A minibinder against Barwin from Corchorus olitorius

Target sequence, possibly a single domain of the protein: MEKIRMSMILLLGCLVASATAQSASNAKAFWAEFKAKEHHWDLNEVGVYCSQWQVFTDKPLEWRSKYNWTAFCGDVGPVGLEACGRCLNVTNLHDPNGKPVTVRILDMCTIPSLVLERDVFDAMDTPDSQGITIGHLIVSYKFVDCGDYPSIRLYPDE

Starting binder, 65 residues: MKKFKDGDGMLEYKGKIFDLIKRLIKKPSKTMKEVVENMMDIYVKQGYTPEEAFEKAIEDLKSDN

The predicted pose of the binder on its target:
Amino acid sequence: MEKIRMSMILLLGCLVASATAQSASNAKAFWAEFKAKEHHWDLNEVGVYCSQWQVFTDKPLEWRSKYNWTAFCGDVGPVGLEACGRCLNVTNLHDPNGKPVTVRILDMCTIPSLVLERDVFDAMDTPDSQGITIGHLIVSYKFVDCGDYPSIRLYPDE
Amino acid sequence: MKKFKDGDGMLEYKGKIFDLIKRLIKKPSKTMKEVVENMMDIYVKQGYTPEEAFEKAIEDLKSDN
């Protein structure tokens, strides 16, 4: 439960309450052919939603290619501009031996879901290809630190 | 093997799909249009007509998990 004083709440509104990590289960994940690698990880060439802001298009190659891409419009978490550049750790709920995959949000969708780069979708699918057969995965996701800014993230662990 | 213009029929239906999506989703994203098209390709390969494939794709997008 939050314990924020009234005077500071008025300045920040409810933004402090939204600082906690967000996660969801039972989300659908579809795929799209971003072809980010073929387009040299260029946000404008692919035509993703987040290319509308120079703060993202001007990121160095190392940032743009650090993770594979996804569109995001899930029921839990920020959407649109606020979601741009953030990372999700995604688990295929129908593959108990599958490893989670981290992706970066660089695109937006309109019906609640994730839309994974095709190669990520294929890598996360079950060995018997249930996802490509029905056209989507059922996943859980969690917003996670991308690891982009060590000086911003460094807290004493103790 | 089909002898009619199956590829042309799907292309014509995709034009209608964009208009149909616009009635269901205000200003659908480019990515959402691609998702619908990908889903339809799956269903058409299973033997569904383009109209049936569209309806199934929209249901998959809109259904709760």

The site on Barwin centred on the strand residues Phe30, Trp31, Ala32 and Val115, bordered by a loop running from Asp107 to Ile111. The binder laid its second helix across this surface, while its third helix and tail reached the target's Lys28 and Asn26. All structures and binding effects described here were computed, and none was measured in a laboratory. In each round a script made two swaps in the running best, initially the starting binder.

Round 1. Swapping Val35 to Trp and Asn65 to Gln was expected to hurt binding severely, and the starting binder remained the running best. Val35, in the second helix, had rested against the target's Phe30 and Val115, while the terminal Asn65 had hydrogen-bonded to the backbone of target Asn26. The variant could not be placed reliably on the target. An indole ring may have been too large for a space that suited valine, although the tail swap could also have contributed.

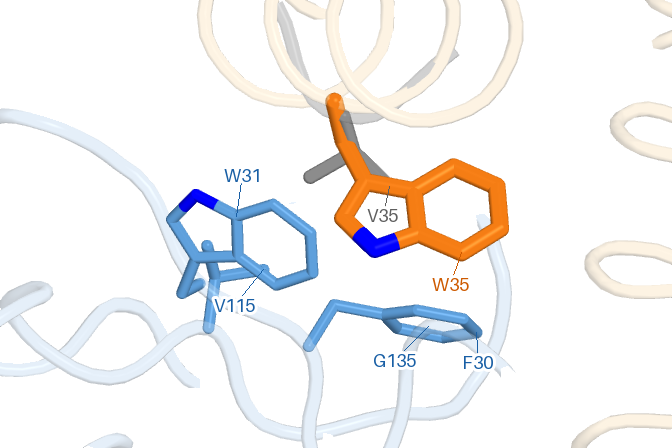
Val35 to Trp, with the variant laid onto the earlier pose, showing the old side chain in gray, the new one in orange and target Phe30, Trp31, Val115 and Gly135 in blue. In every panel, a dashed line is a polar contact in that particular model; a bond that most other predictions lack is treated as absent in the text.

Round 2. With Ser29 to Asn and Leu61 to Asp, the design ranked lower and was dropped. In the loop before the second helix, Asn29 gained a hydrogen bond to the backbone of target Met108. In the third helix, however, Leu61 had touched both Phe30 and Ile111 of the target, and aspartate kept only Ile111. The binder's tail also lost hydrogen bonds to target Lys28 and Asn26. A charge beside two hydrophobic side chains plausibly cost more than the new bond returned.

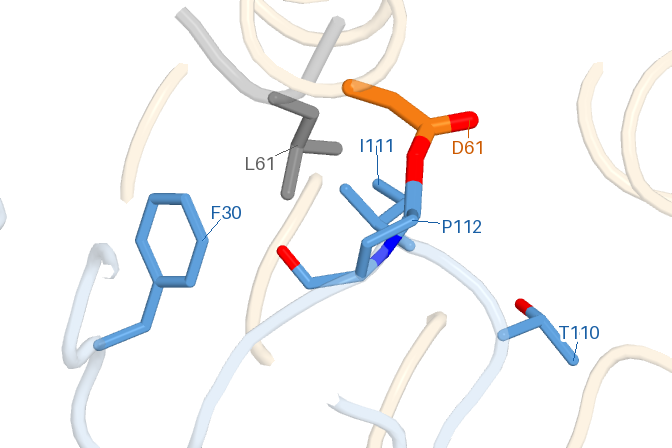
Leu61 to Asp, with target Phe30, Thr110, Ile111 and Pro112.

Round 3. Asn38 to Leu, together with Glu59 to Leu, was predicted to be strongly deleterious, so neither was kept. The binder's Asn38 had lain against target Trp31 and hydrogen-bonded to its backbone, whereas Glu59 had only grazed target Lys28. No dependable bound structure emerged. Leucine is close to asparagine in size but has no amide to bond with a backbone, which made position 38 the likelier cause.

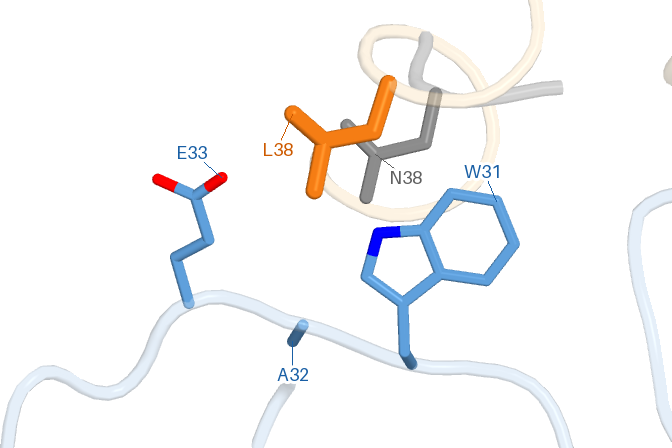
Asn38 to Leu, with target Trp31, Ala32 and Glu33.

Round 4. The pairing of Glu34 to Met with Asn38 to Leu ranked far lower and was discarded. Glu34 had touched target Ala32 and hydrogen-bonded to the backbone of target Glu33, one helical turn from the bond made by Asn38. The variant's position on the target was again uncertain. Both swaps removed polar groups facing the same stretch of target backbone, probably leaving it without partners.

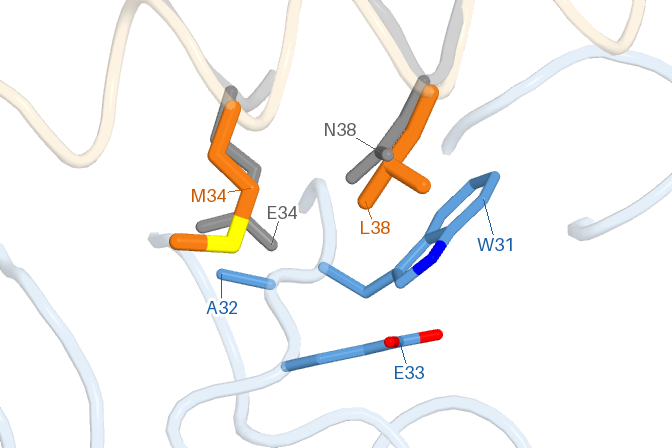
Glu34 to Met and Asn38 to Leu, with target Trp31, Ala32 and Glu33.

Round 5. Ile25 to Met and Lys30 to Phe were expected to reduce affinity sharply, leaving the running best unchanged. The loop residue Ile25 had leaned on target Ile111, and Lys30, early in the second helix, had hydrogen-bonded to the backbone of target Val46. The prediction gave no trustworthy arrangement of the two chains. Phenylalanine has nothing like lysine's amine to offer a backbone carbonyl, though the swap at 25 may have shared the blame.

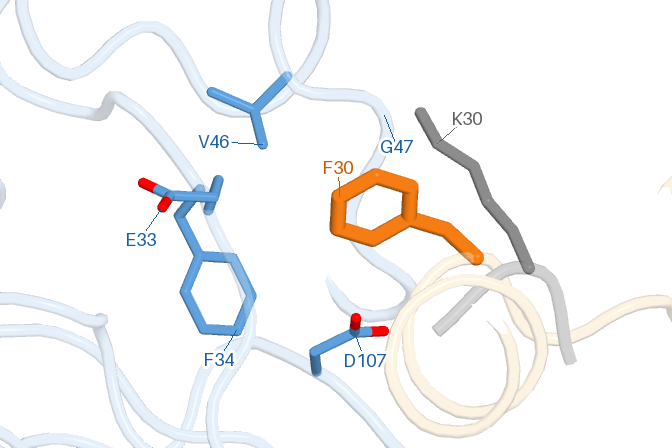
Lys30 to Phe, with target Glu33, Phe34, Val46, Gly47 and Asp107.

Round 6. Lys27 to Asn and Met39 to Gln were predicted to be beneficial, and the variant became the running best. Gln39, in the second helix, kept methionine's contacts with target Phe30 and Gly135 and added a hydrogen bond to the backbone of target Ile134. The binder's Ile42 shifted from target Trp31 to Ile134, while position 27 gave up a faint contact with target Thr110. An amide may have suited the exposed backbone near position 39 better than methionine did.

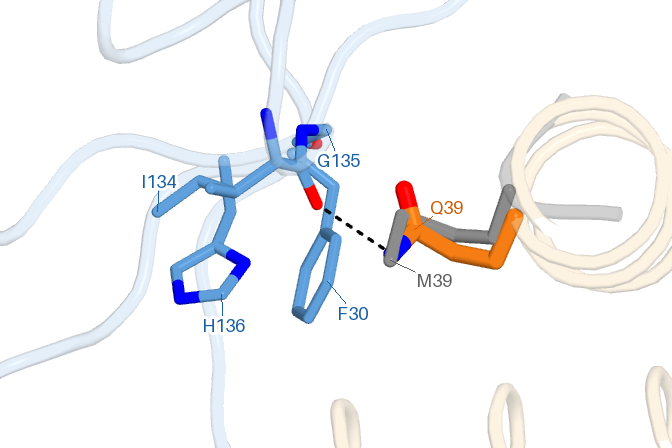
Met39 to Gln, with target Phe30, Ile134, Gly135 and His136.

Round 7. Changing Glu34 to Phe and Glu59 to Ser was expected to hurt, and both were set aside. Phe34 made no lasting contact, so the binder lost its hold there on target Ala32 and the Glu33 backbone. Ser59 no longer brushed target Lys28. As in round 4, a hydrophobic side chain at 34 could not replace glutamate's hydrogen bond, which seemed the more important loss.

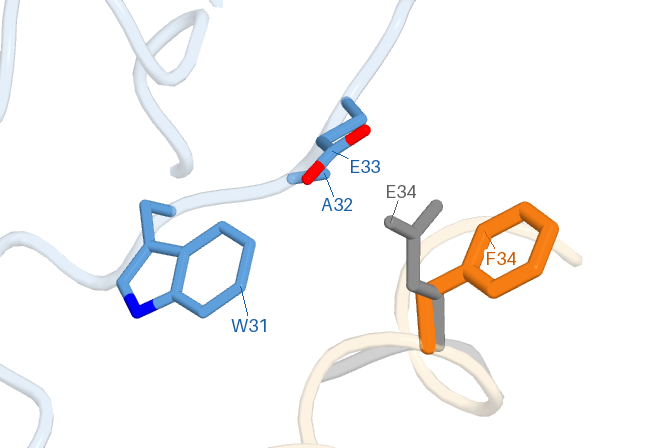
Glu34 to Phe, with target Trp31, Ala32 and Glu33.

Round 8. A variant carrying Lys30 to Val and Thr31 to Tyr ranked much lower and went no further. Val30 lost lysine's bond to the target's Val46 backbone. Thr31 had hydrogen-bonded to target Asp107 and touched Val115; tyrosine instead reached target Ala32, Phe34 and Val46, and took over the Val46 bond. Those new contacts did not rescue the design. The ring may have been too bulky here, the lysine may have been missed, or both.

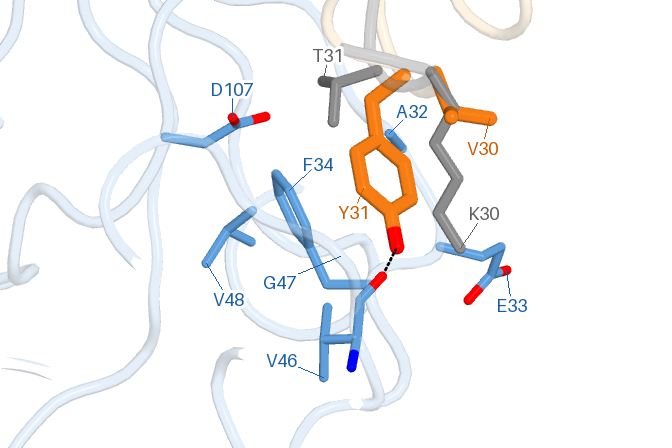
Thr31 to Tyr and Lys30 to Val, with target Ala32, Glu33, Phe34, Val46, Gly47, Val48 and Asp107.

Round 9. Met32 to Ile and Asp60 to Pro were predicted to be highly deleterious and were not retained. The binder's Met32 had sat against target Cys109, and the backbone of Asp60 had hydrogen-bonded to target Lys28. The variant had no well-defined binding position. Proline lacks a backbone NH and could have distorted the third helix, while branched isoleucine may have followed the target loop less well than flexible methionine.

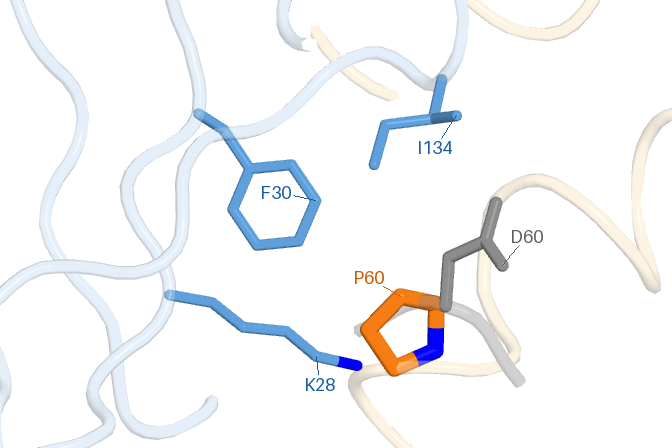
Asp60 to Pro, with the variant laid onto the earlier pose, beside target Lys28, Phe30 and Ile134.

Round 10. Ile21 to Leu and Thr31 to Ile were expected to enhance affinity, and both passed into the running best. Ile31 gave up threonine's hydrogen bond to target Asp107 but kept Val115 and added target Ala32, Phe34, Ala71 and Cys109. Position 21, in the first helix, stayed clear of the target, so the gain probably came from 31. Isoleucine keeps threonine's branched shape and appeared to fill a hydrophobic hollow, whereas tyrosine had reached out toward Val46 and lost Val115.

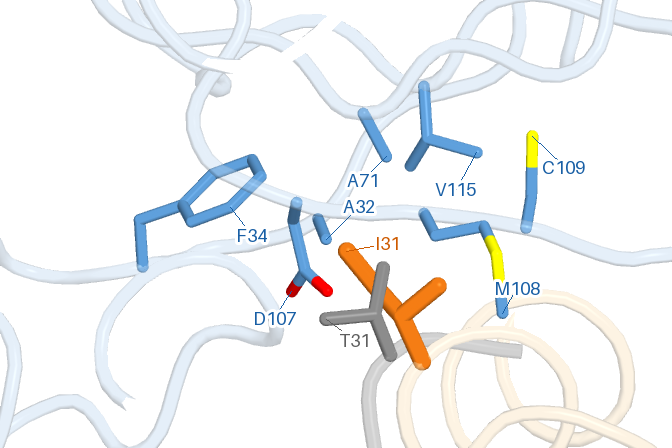
Thr31 to Ile, with target Ala32, Phe34, Ala71, Asp107, Met108, Cys109 and Val115.

Round 11. After Met32 to Phe and Ile42 to Asn, the design ranked far lower and was rejected. Met32 had spanned target Cys109, Thr110 and Ile111, but phenylalanine missed Cys109. Asn42 traded contact with target Ile134 for a hydrogen bond to the Ile132 backbone. The binder's Ser29 also lost a bond it had acquired to the target's Met108 backbone, suggesting that the rigid ring disturbed the fit along this loop.

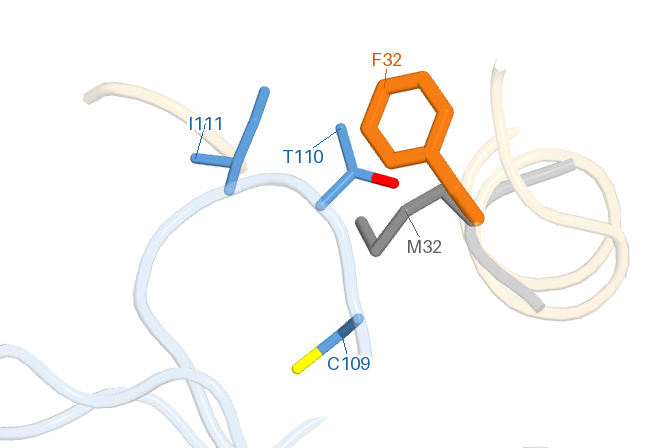
Met32 to Phe, with target Cys109, Thr110 and Ile111.

Round 12. Combining Asn38 to Phe with Ile42 to Asn was expected to hurt greatly, and the running best stood. Phe38 spread across target Trp31, Ala32 and Glu33 but lost the Trp31 backbone bond, and the binder's Glu34 lost its contacts too. Asn42, Gln39 and Tyr43 formed new bonds to target backbone at Ile132, Gly135 and Ile134, respectively. These apparently could not compensate for losing the bonds at Trp31 and Glu33.

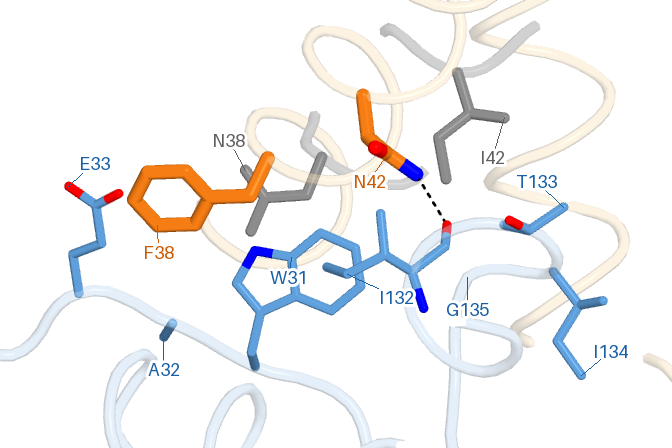
Asn38 to Phe and Ile42 to Asn, with target Trp31, Ala32, Glu33 and Ile132 through Gly135.

Round 13. Asp60 to Glu and Leu61 to Phe were predicted to be deleterious, so both were dropped. Glu60 kept the backbone bond to target Lys28 and added a salt bridge with it, plus a hydrogen bond to target His136. Phe61 retained leucine's partners, target Phe30 and Ile111. Meanwhile the binder's Gln39 lost contact with target Phe30 and Gly135, and Ile42 with Ile134. The larger side chains may have nudged the second helix away.

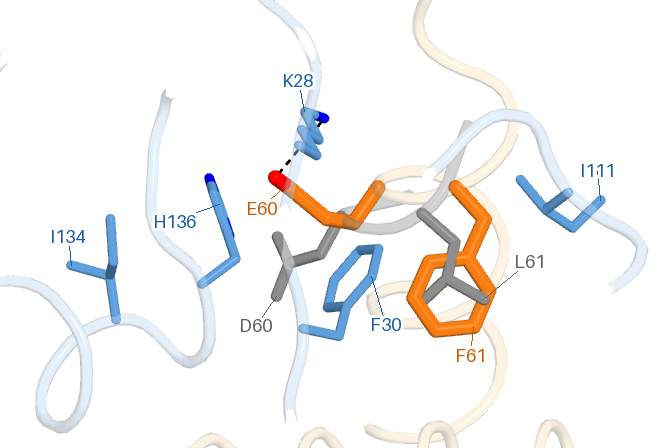
Asp60 to Glu and Leu61 to Phe, with target Lys28, Phe30, Ile111, Ile134 and His136.

Round 14. Met32 to Phe, this time with Ile42 to Ala, ranked lower and was not adopted. Phe32 again missed target Cys109, and Ala42 only skimmed target Ile132 through Gly135. Binder Gln39, Gln46 and Asp60 gained contacts around target Thr133 and His136, but Ile25, Ser29 and Ile31 each lost one. The setback was smaller than in round 11, which differed only at 42, so alanine seemed better tolerated there than asparagine despite making no hydrogen bond.

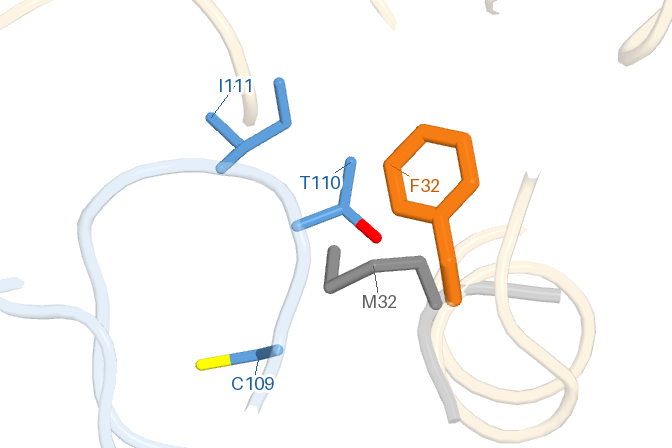
Met32 to Phe, with target Cys109, Thr110 and Ile111.

Round 15. Ser29 to Ala and Gln39 to Asn were expected to help, and this variant took over as the running best. Ala29 lost serine's bond to the target's Met108 backbone but settled against Met108 and Cys109, with its own backbone bonding to target Thr110. Asn39 still touched target Phe30 and Gly135 but lost the Ile134 bond, showing that bond to be dispensable. Binder Ile31 and Ile42 lost contact with target Ala71 and Ile134, respectively. A closer fit at 29 was a plausible source of the gain.

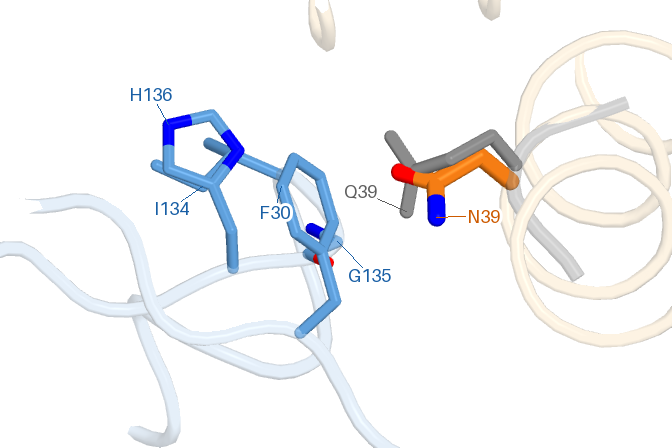
Gln39 to Asn, with target Phe30, Ile134, Gly135 and His136.

Round 16. Ile25 to Val and Leu61 to Phe were expected to reduce affinity, and neither was carried forward. Val25 still touched target Thr110 and Ile111, and Phe61 still touched target Phe30 and Ile111. Elsewhere, binder Ala29 lost contact with target Met108, and Lys62 with Ile111. These small changes did not clearly explain the result.

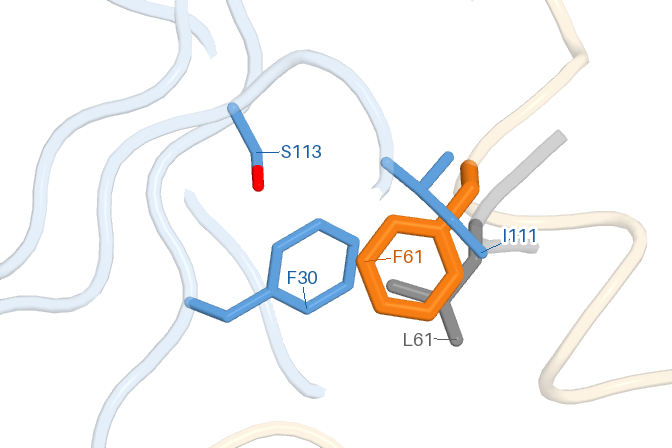
Leu61 to Phe, with target Phe30, Ile111 and Ser113.

The overall best was the round 15 design, which ranked far higher than the start and had a confidently predicted interface. It carried Ile21 to Leu, Lys27 to Asn, Ser29 to Ala, Thr31 to Ile and Met39 to Asn.

Final binder: MKKFKDGDGMLEYKGKIFDLLKRLIKNPAKIMKEVVENNMDIYVKQGYTPEEAFEKAIEDLKSDN

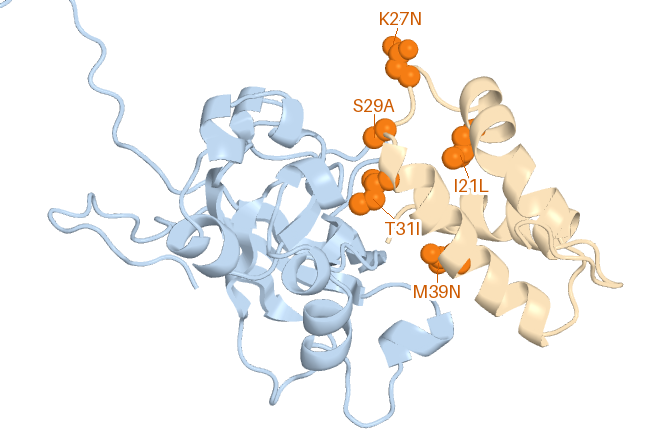
The final complex, with the target in pale blue, the binder in pale orange and side chains that differ from the start as orange spheres.

Because swaps came in pairs, preferences at single positions remained inferences. The predictions favored moderately sized hydrophobic side chains at the centre: binder Ile31 among target Ala32, Phe34, Cys109 and Val115; Met32 along target Cys109 to Ile111; Val35 against target Phe30 and Val115; and Leu61 against target Phe30 and Ile111. Beside the target's Met108 to Ile111 loop, they favored a small Ala29 and the original Ile25.

Around that centre, the predictions favored polar side chains able to bond with target backbone: binder Lys30 near Val46 and Gly47, Glu34 at Glu33, and Asn38 at Trp31. An amide suited position 39, while Asp60, Ser63 and Asn65 held the target's Lys28 and Asn26. The changes to avoid, on these predictions, were aromatic rings at 31, 32, 35 or 61, hydrophobic replacements at 30, 34 or 38, asparagine at 42, proline at 60 and aspartate at 61.